User: The target is a bacterial antibiotic biosynthesis monooxygenase: MTDNVYWVLVANVNEGKQEALRKLASKFVAQTQSELRALAYEWSFSDDASRLHIYERYTDSEAALAHLAKVGPVLGELLALVTPVRLDCYGRVSDAFRDATKDLPMVYYTQFDGFTR

The starting binder is a nanobody: EVQLQASGGGFVQPGGSLRLSCAASGSITRFFAVGWFRQAPGKEREFVSAISVVLGDDSYYADSVKGRFTISRDNSKNTVYLQMNSLRAEDTATYYCAPILLALFGLREDYWGQGTQVTVSS

Computed backbone of the complex, before any changes:
């Protein structure tokens, strides 16, 4: 078992916004690469590019909170490009993380079995 | 439970200035970042600027307002400000403020509130 915190943001891509979204994703990815505690940061389209998944994995709750604080100001551009569907969160999140995310439509999952290499 | 309220709009001539305020009913630091958005009649709401409320003065601006608008905050007053200089007719819109994460992930339209009107005209 790790202290990693990870989530998937699922969103529909607004009509005609795929190219703008690719450009924006490059900006977020470039900014996030400097965060050594961000273990995965993957933006993926469905086959027809109508749906976006963003998979993010952080070493622990503190790293996740630090990312949210750093990315916050730039997330505003995403609002025009996608319509969120759900936000699924995994890991043994801290009380501080739960409190900071309590107003989001986040569903928390606790691992009961499995491994990560 | 914590609400944000935008104010400070008005009528101003081209080249003029206005300062908008976004006051929170409680501690603003719970939001990580607060943003300004605007919507002109018949257009989609667009991002204007955002500032971290937890990390220094990290701020971001839409290209259309860079160099003319300055976002700032006073956490002791739970308030974010937008100083708008060198205003142009295209800046005419209703301006809204919202926590960025709630604006992105929240589905409730009432997070946007009533906004504050800025009208730039000769």
């Amino acid at each position: 078992m790790t202290d990693n915190v990870y989530w998937v943001l699922v969103a529909n891509v607004n009509e005609g916004k795929q190219e703008a979204l690719r450009k924006l994703a490059s900006k977020f990815v470039a900014q996030t690469q400097s965060e050594l505690r961000a273990l995965a940061y993957e933006w993926s389209f469905s086959d027809d590019a109508s749906r976006l998944h963003i998979y993010e994995r952080y070493t622990d709750s503190e790293a996740a909170l630090a990312h949210l604080a750093k990315v916050g100001p730039v997330l505003g551009e995403l609002l025009a490009l996608v319509t969120p569907v759900r936000l699924d969160c995994y890991g043994r999140v801290s009380d501080a993380f739960r409190d900071a995310t309590k107003d989001l439509p986040m569903v928390y999952y606790t691992q009961f079995d499995g491994f990560t290499r | 439970e914590v609400q944000l309220q935008a104010s400070g709009g008005g009528f101003v001539q081209p080249g003029g200035s206005l300062r908008l305020s976004c006051a929170a009913s409680g501690s603003i630091t719970r939001f990580f970042a607060v943003g300004w958005f605007r919507q002109a009649p018949g257009k989609e709401r667009e991002f204007v600027s955002a500032i971290s409320v937890v990390l220094g003065d990290d701020s971001y601006y839409a290209d259309s307002v860079k160099g003319r608008f300055t976002i700032s905050r006073d956490n002791s007053k739970n308030t974010v400000y937008l100083q708008m200089n060198s205003l142009r007719a295209e800046d005419t819109a209703t301006y809204y403020c919202a926590p960025i994460l709630l604006a992105l992930f929240g589905l409730r339209e009432d997070y946007w509130g009533q906004g504050t009107q800025v009208t730039v005209s000769s």

Where do they meet?

Advisor: Mainly along the target's helical stretch from L65 to L79, and around D99 to P105. Both chains are numbered sequentially, without antibody numbering. Every structure here, and every gain, loss or tie, is computed rather than measured. Each edit is to the binder and is compared with the reference, the best design so far.

User: Does L104P bring about stronger predicted binding than the starting design's?

Advisor: No, predicted binding weakens. This CDR3 leucine lies against target L75, L78 and L79. Proline keeps L79 and reaches P84 but gives up the other leucines, probably covering this greasy patch less well.

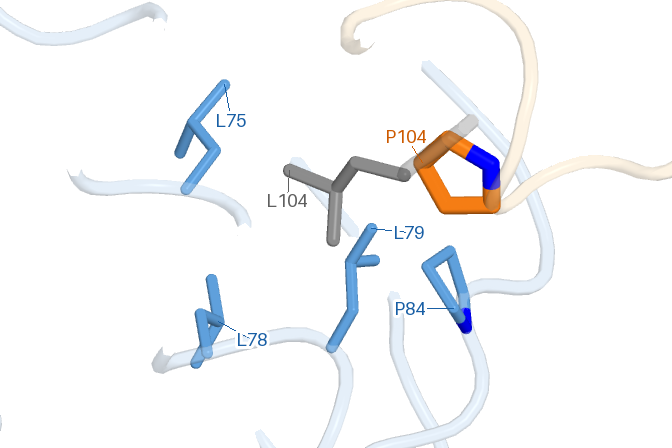
L104P beside target L75, L78, L79 and P84, with the old side chain gray, the new one orange and target residues blue. Dashes in these pictures mark polar contacts in a single prediction; the discussion ignores those that don't recur across predictions.

User: True or false: L101F would cost the binder some predicted binding.

Advisor: False; it gains in the model. In CDR3, leucine touches only target L75, while phenylalanine also reaches target L68, G72 and L104. The broad ring plausibly fills a hydrophobic hollow. This mutant becomes the reference.

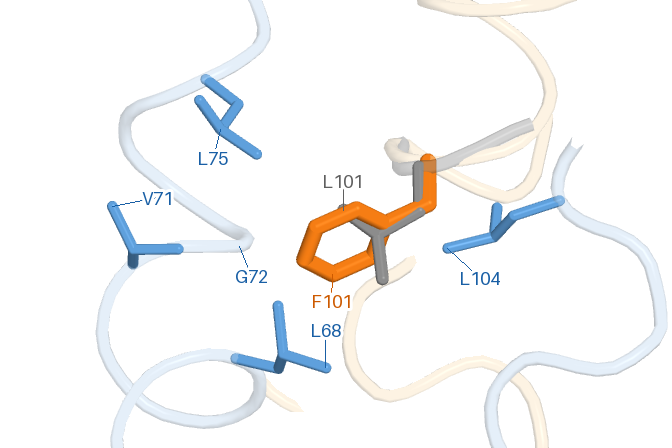
L101F with target L68, G72, L75 and L104.

User: Judge the F32L mutant: does predicted binding drop?

Advisor: No, it is predicted to climb, so the edit stays. The CDR1 phenylalanine contacts target L65, L68, A69 and A100; leucine keeps only L68. However, binder S52 gains a hydrogen bond to the target's A69 backbone, and binder D58 a salt bridge with target K70. The smaller residue may let CDR2 settle closer.

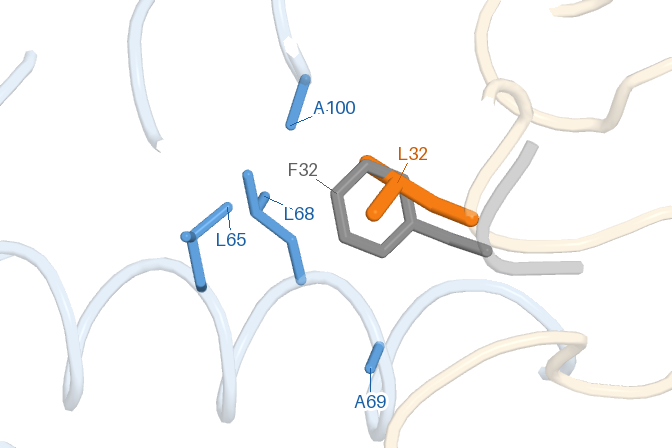
F32L with target L65, L68, A69 and A100.

User: Does S52N improve on the reference's predicted binding?

Advisor: No, modelled binding weakens. Serine in CDR2 hydrogen-bonds to the backbone of target A69 and touches P73. Asparagine merely rests against A69, and the lost bond may be the cost.

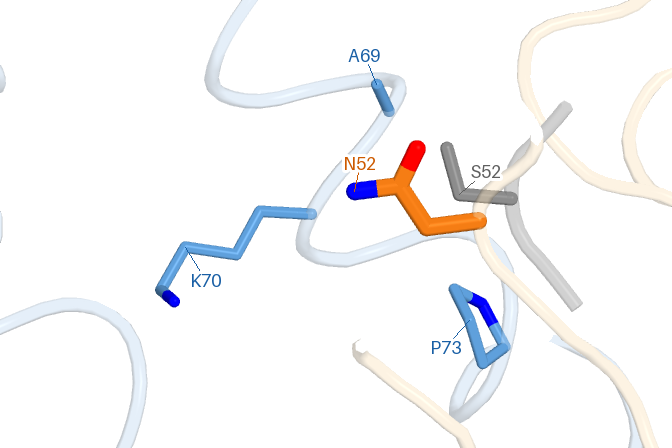
S52N near target A69, K70 and P73.

User: True or false: I100M is expected to cost some binding.

Advisor: True, the model loses binding. This CDR3 isoleucine contacts target L75; methionine adds G72, while binder F47 leaves target E77. A flexible chain may brace the loop less well than a branched one.

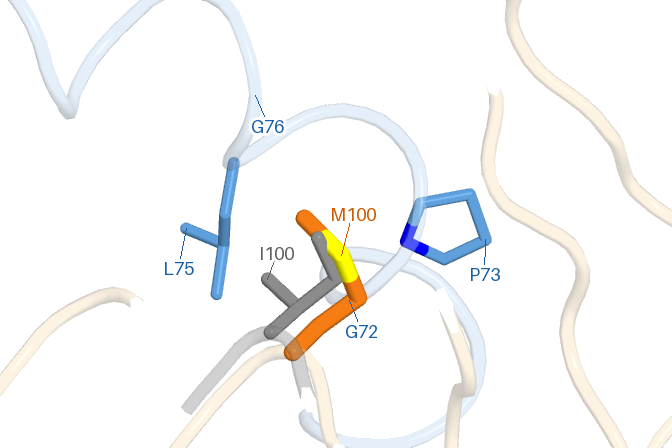
I100M near target G72 and L75.

User: Judge E109Y: does computed binding drop?

Advisor: Yes, computed binding drops. Neither side chain at this CDR3 position steadily touches the target, so contacts don't explain it.

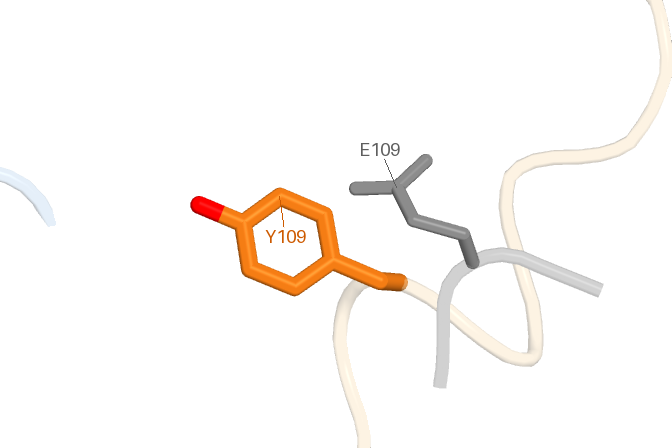
E109Y, with no target residue close enough to draw.

User: Does L55G bring stronger predicted binding?

Advisor: No; it about matches the reference in the model and is not kept. Glycine gives up this CDR2 leucine's contact with target A69, which seems dispensable.

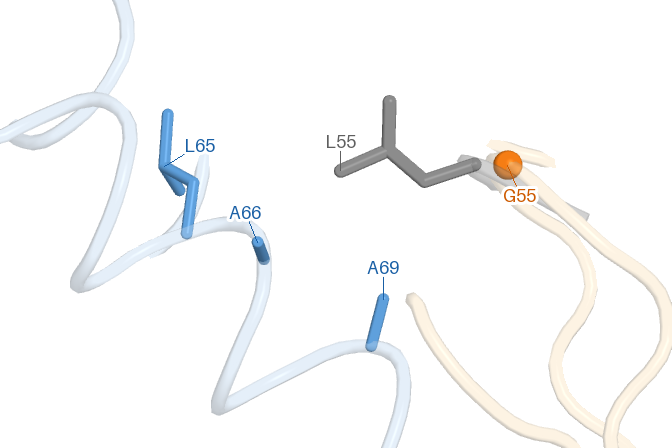
L55G near target L65, A66 and A69.

User: True or false: L32Q+A103V would cost some predicted binding.

Advisor: True, predicted binding is lost. Glutamine trades contact with target L68 for a hydrogen bond to the target's A100 backbone. In CDR3, valine presses on target L79, which alanine only grazes. A polar group beside leucines may be unfavorable, but neither edit is isolated.

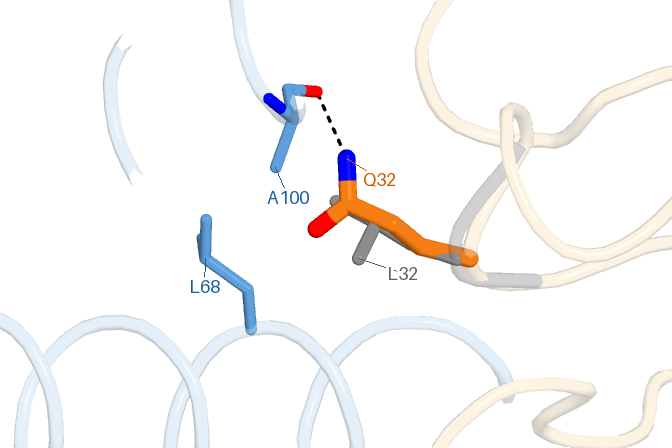
L32Q with target L68 and A100.

User: Judge S52N+I100M: does modelled binding drop?

Advisor: Yes, it is predicted to drop, as with each edit alone. Asparagine again loses the hydrogen bond to target A69, and methionine's added contact with target G72 brings no rescue.

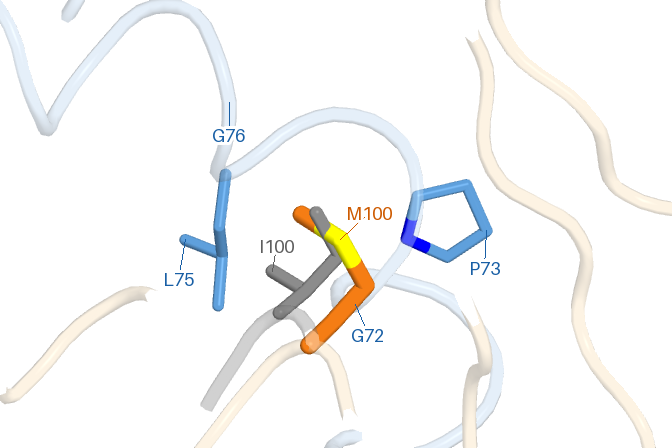
I100M near target G72 and L75.

User: Does R30F+L104P bring stronger predicted binding?

Advisor: No, predicted binding weakens sharply, and the model cannot place the binder reliably. The edits remove a CDR1 arginine that pairs with target D103 and a leucine lying against target L78, L79 and P84. Proline is already unfavorable alone, but each edit's share is unknown.

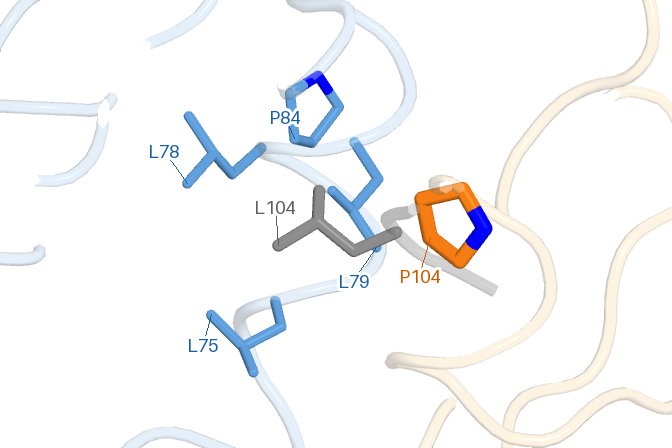
L104P near target L75, L78, L79 and P84.

User: True or false: R30N+D58I would cost some computed binding.

Advisor: True, computed binding falls. Binder R30's salt bridge with target D103 goes, as does binder D58's with target K70. Asparagine finds no steady partner, while isoleucine touches target K70 and P73 but cannot balance the lysine's charge. Either loss could matter.

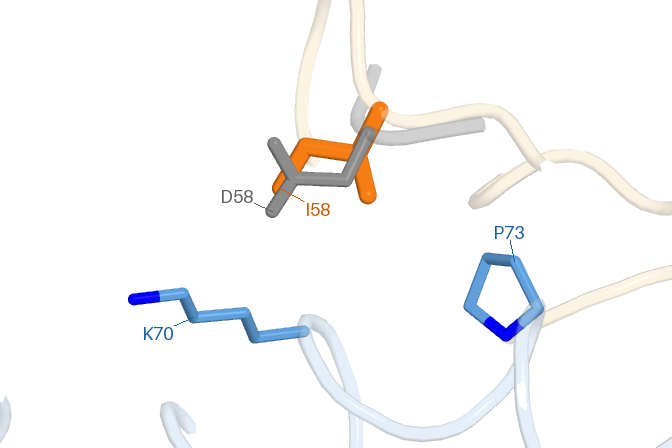
D58I with target K70 and P73.

User: Judge D58E+S59R in CDR2: does predicted binding drop?

Advisor: Yes, the predicted drop is steep. Glutamate keeps the negative charge and touches target K70, but the salt bridge is gone. Arginine, like serine, only brushes target P73. The longer acid may be misaligned, or the added positive charge unwelcome near the lysine.

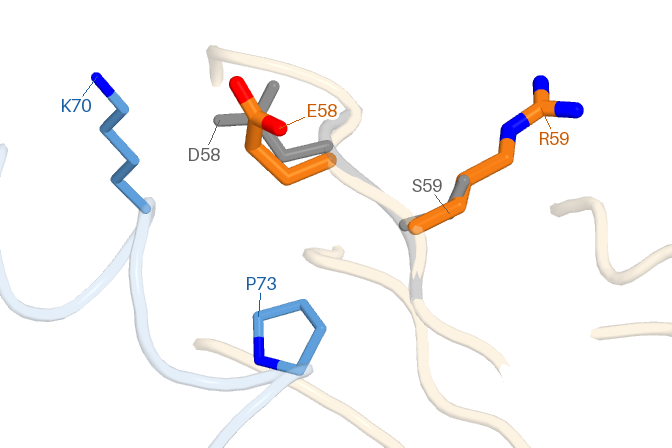
D58E+S59R near target K70 and P73.

User: Does F101L+L107R bring stronger modelled binding?

Advisor: No, modelled binding weakens greatly. Leucine at 101 loses target G72 and L75. Arginine at 107, a CDR3 position with no steady contact before, hydrogen-bonds to the target's V85 backbone and touches P105. Meanwhile, binder R30 and S52 lose their polar links, suggesting a shift that neither edit can be singled out for.

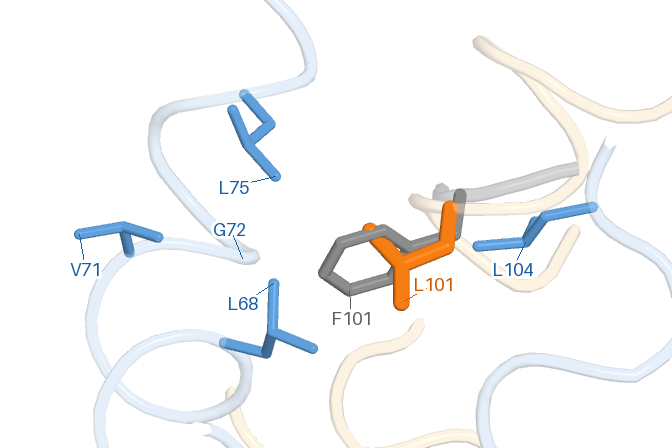
F101L with target L68, G72, L75 and L104.

User: True or false: A50F would cost some predicted binding.

Advisor: True, much is lost in the prediction, and no dependable arrangement emerges. This CDR2 alanine sits against target P73, probably leaving no room for a ring.

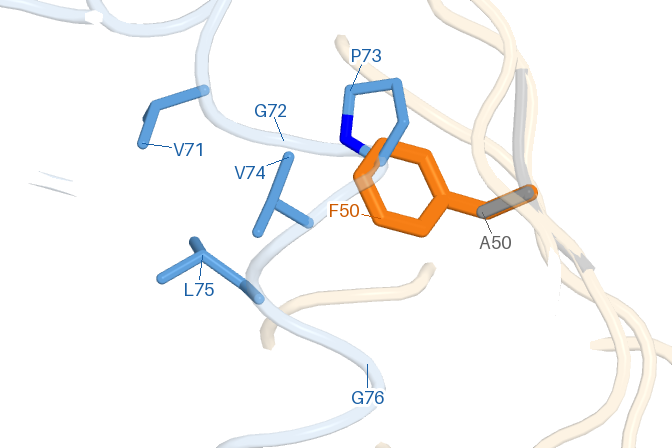
A50F laid onto the earlier design's pose, near target G72, P73 and V74.

User: Judge S52N+L102A: does computed binding drop?

Advisor: No, computed binding climbs, and both edits enter the reference. Asparagine still lacks the hydrogen bond to target A69, and alanine in CDR3 touches target D103 as leucine does. Binder R30 switches from target D103 to D99, and binder L32 gains target L65 and A69. Since S52N alone is unfavorable, the gain seems to need L102A, perhaps because it removes greasy bulk beside an acid.

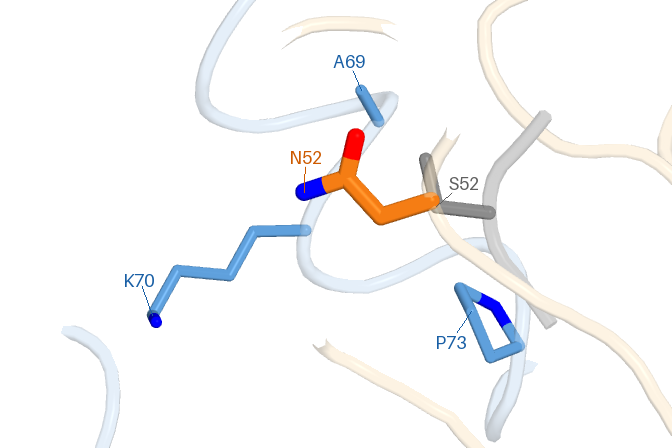
S52N near target A69, K70 and P73.

User: Does L104F bring stronger predicted binding?

Advisor: No, predicted binding is far weaker. Leucine now contacts target L75, G76 and L79. Phenylalanine keeps L79 but moves toward target L9, L78, V82 and P84, and binder F105 also loses target L75. Despite its wider reach, the ring may push CDR3 out of place.

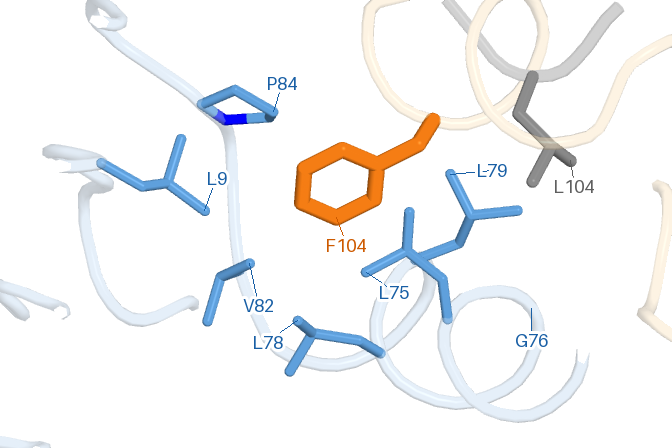
L104F with target L9, L75, L78, L79 and P84.

User: True or false: R30V would cost some modelled binding.

Advisor: False; modelled binding is about the same, and the reference stands. Arginine pairs with target D99 but lies near the positive K102; valine only skims target A100. Losing both attraction and repulsion may roughly cancel.

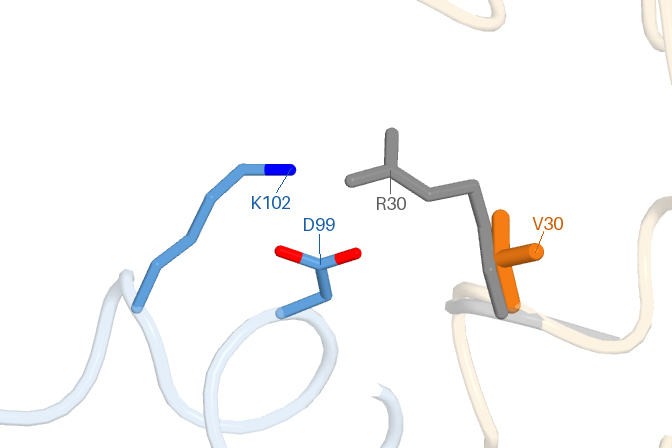
R30V near target D99 and K102.

User: Judge F101L alone: does predicted binding drop?

Advisor: Yes, it drops in the model. Phenylalanine spans target L68, L75 and L104, while leucine holds only the last, and binder F105 loses target L75 too. This supports the idea that the hollow suits a ring.

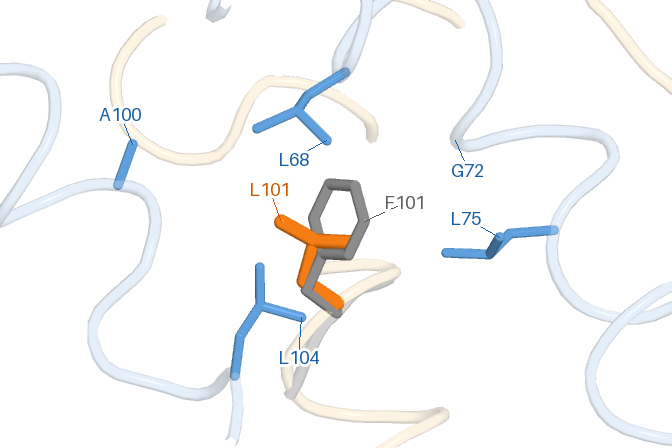
F101L with target L68, L75 and L104.

User: Does A33R bring stronger predicted binding?

Advisor: No, predicted binding falls a long way, with no trustworthy binding position. This CDR1 alanine fits against target G72 and P73, where a long, charged side chain probably cannot be accommodated.

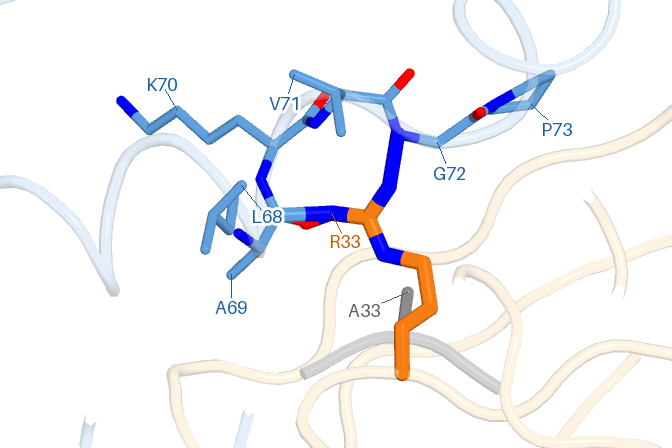
A33R near target G72 and P73.

User: Which design is best overall?

Advisor: The one carrying F32L+S52N+L101F+L102A. Its modelled interface is confident, and it is predicted to bind far better than the start: EVQLQASGGGFVQPGGSLRLSCAASGSITRFLAVGWFRQAPGKEREFVSAINVVLGDDSYYADSVKGRFTISRDNSKNTVYLQMNSLRAEDTATYYCAPIFAALFGLREDYWGQGTQVTVSS

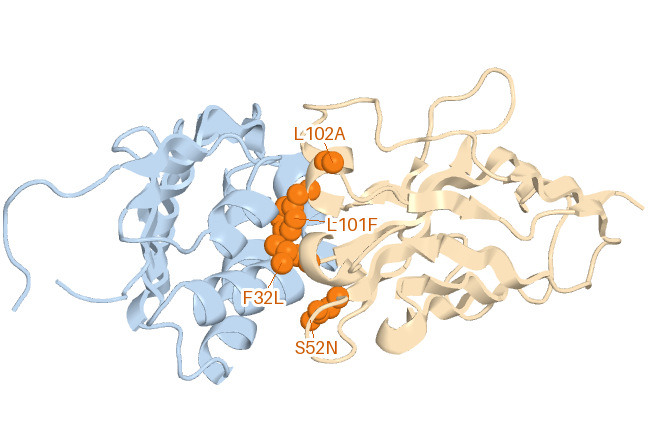
The final complex, target pale blue and binder pale orange, with side chains changed from the start as orange spheres.

User: What does this target want from a binder?

Advisor: The predictions favor closely fitted hydrophobic contact with target L68, L75, L79 and L104. On the binder, that means phenylalanine at 101, leucine at 32 and 104, and isoleucine rather than methionine at 100. Binder F105 and Y60 also make broad contacts, though neither is varied.

They favor small residues at binder 33 and 50, facing target P73, and alanine at 102, at least alongside N52. Aspartate at 58 appears worth keeping opposite target K70, although it is only changed together with other positions. Binder 30 tolerates valine and 55 glycine.

They disfavor bulk at binder 33 or 50, proline or phenylalanine at 104, tyrosine at 109, and S52N without L102A. Added contacts alone are a poor guide to predicted binding.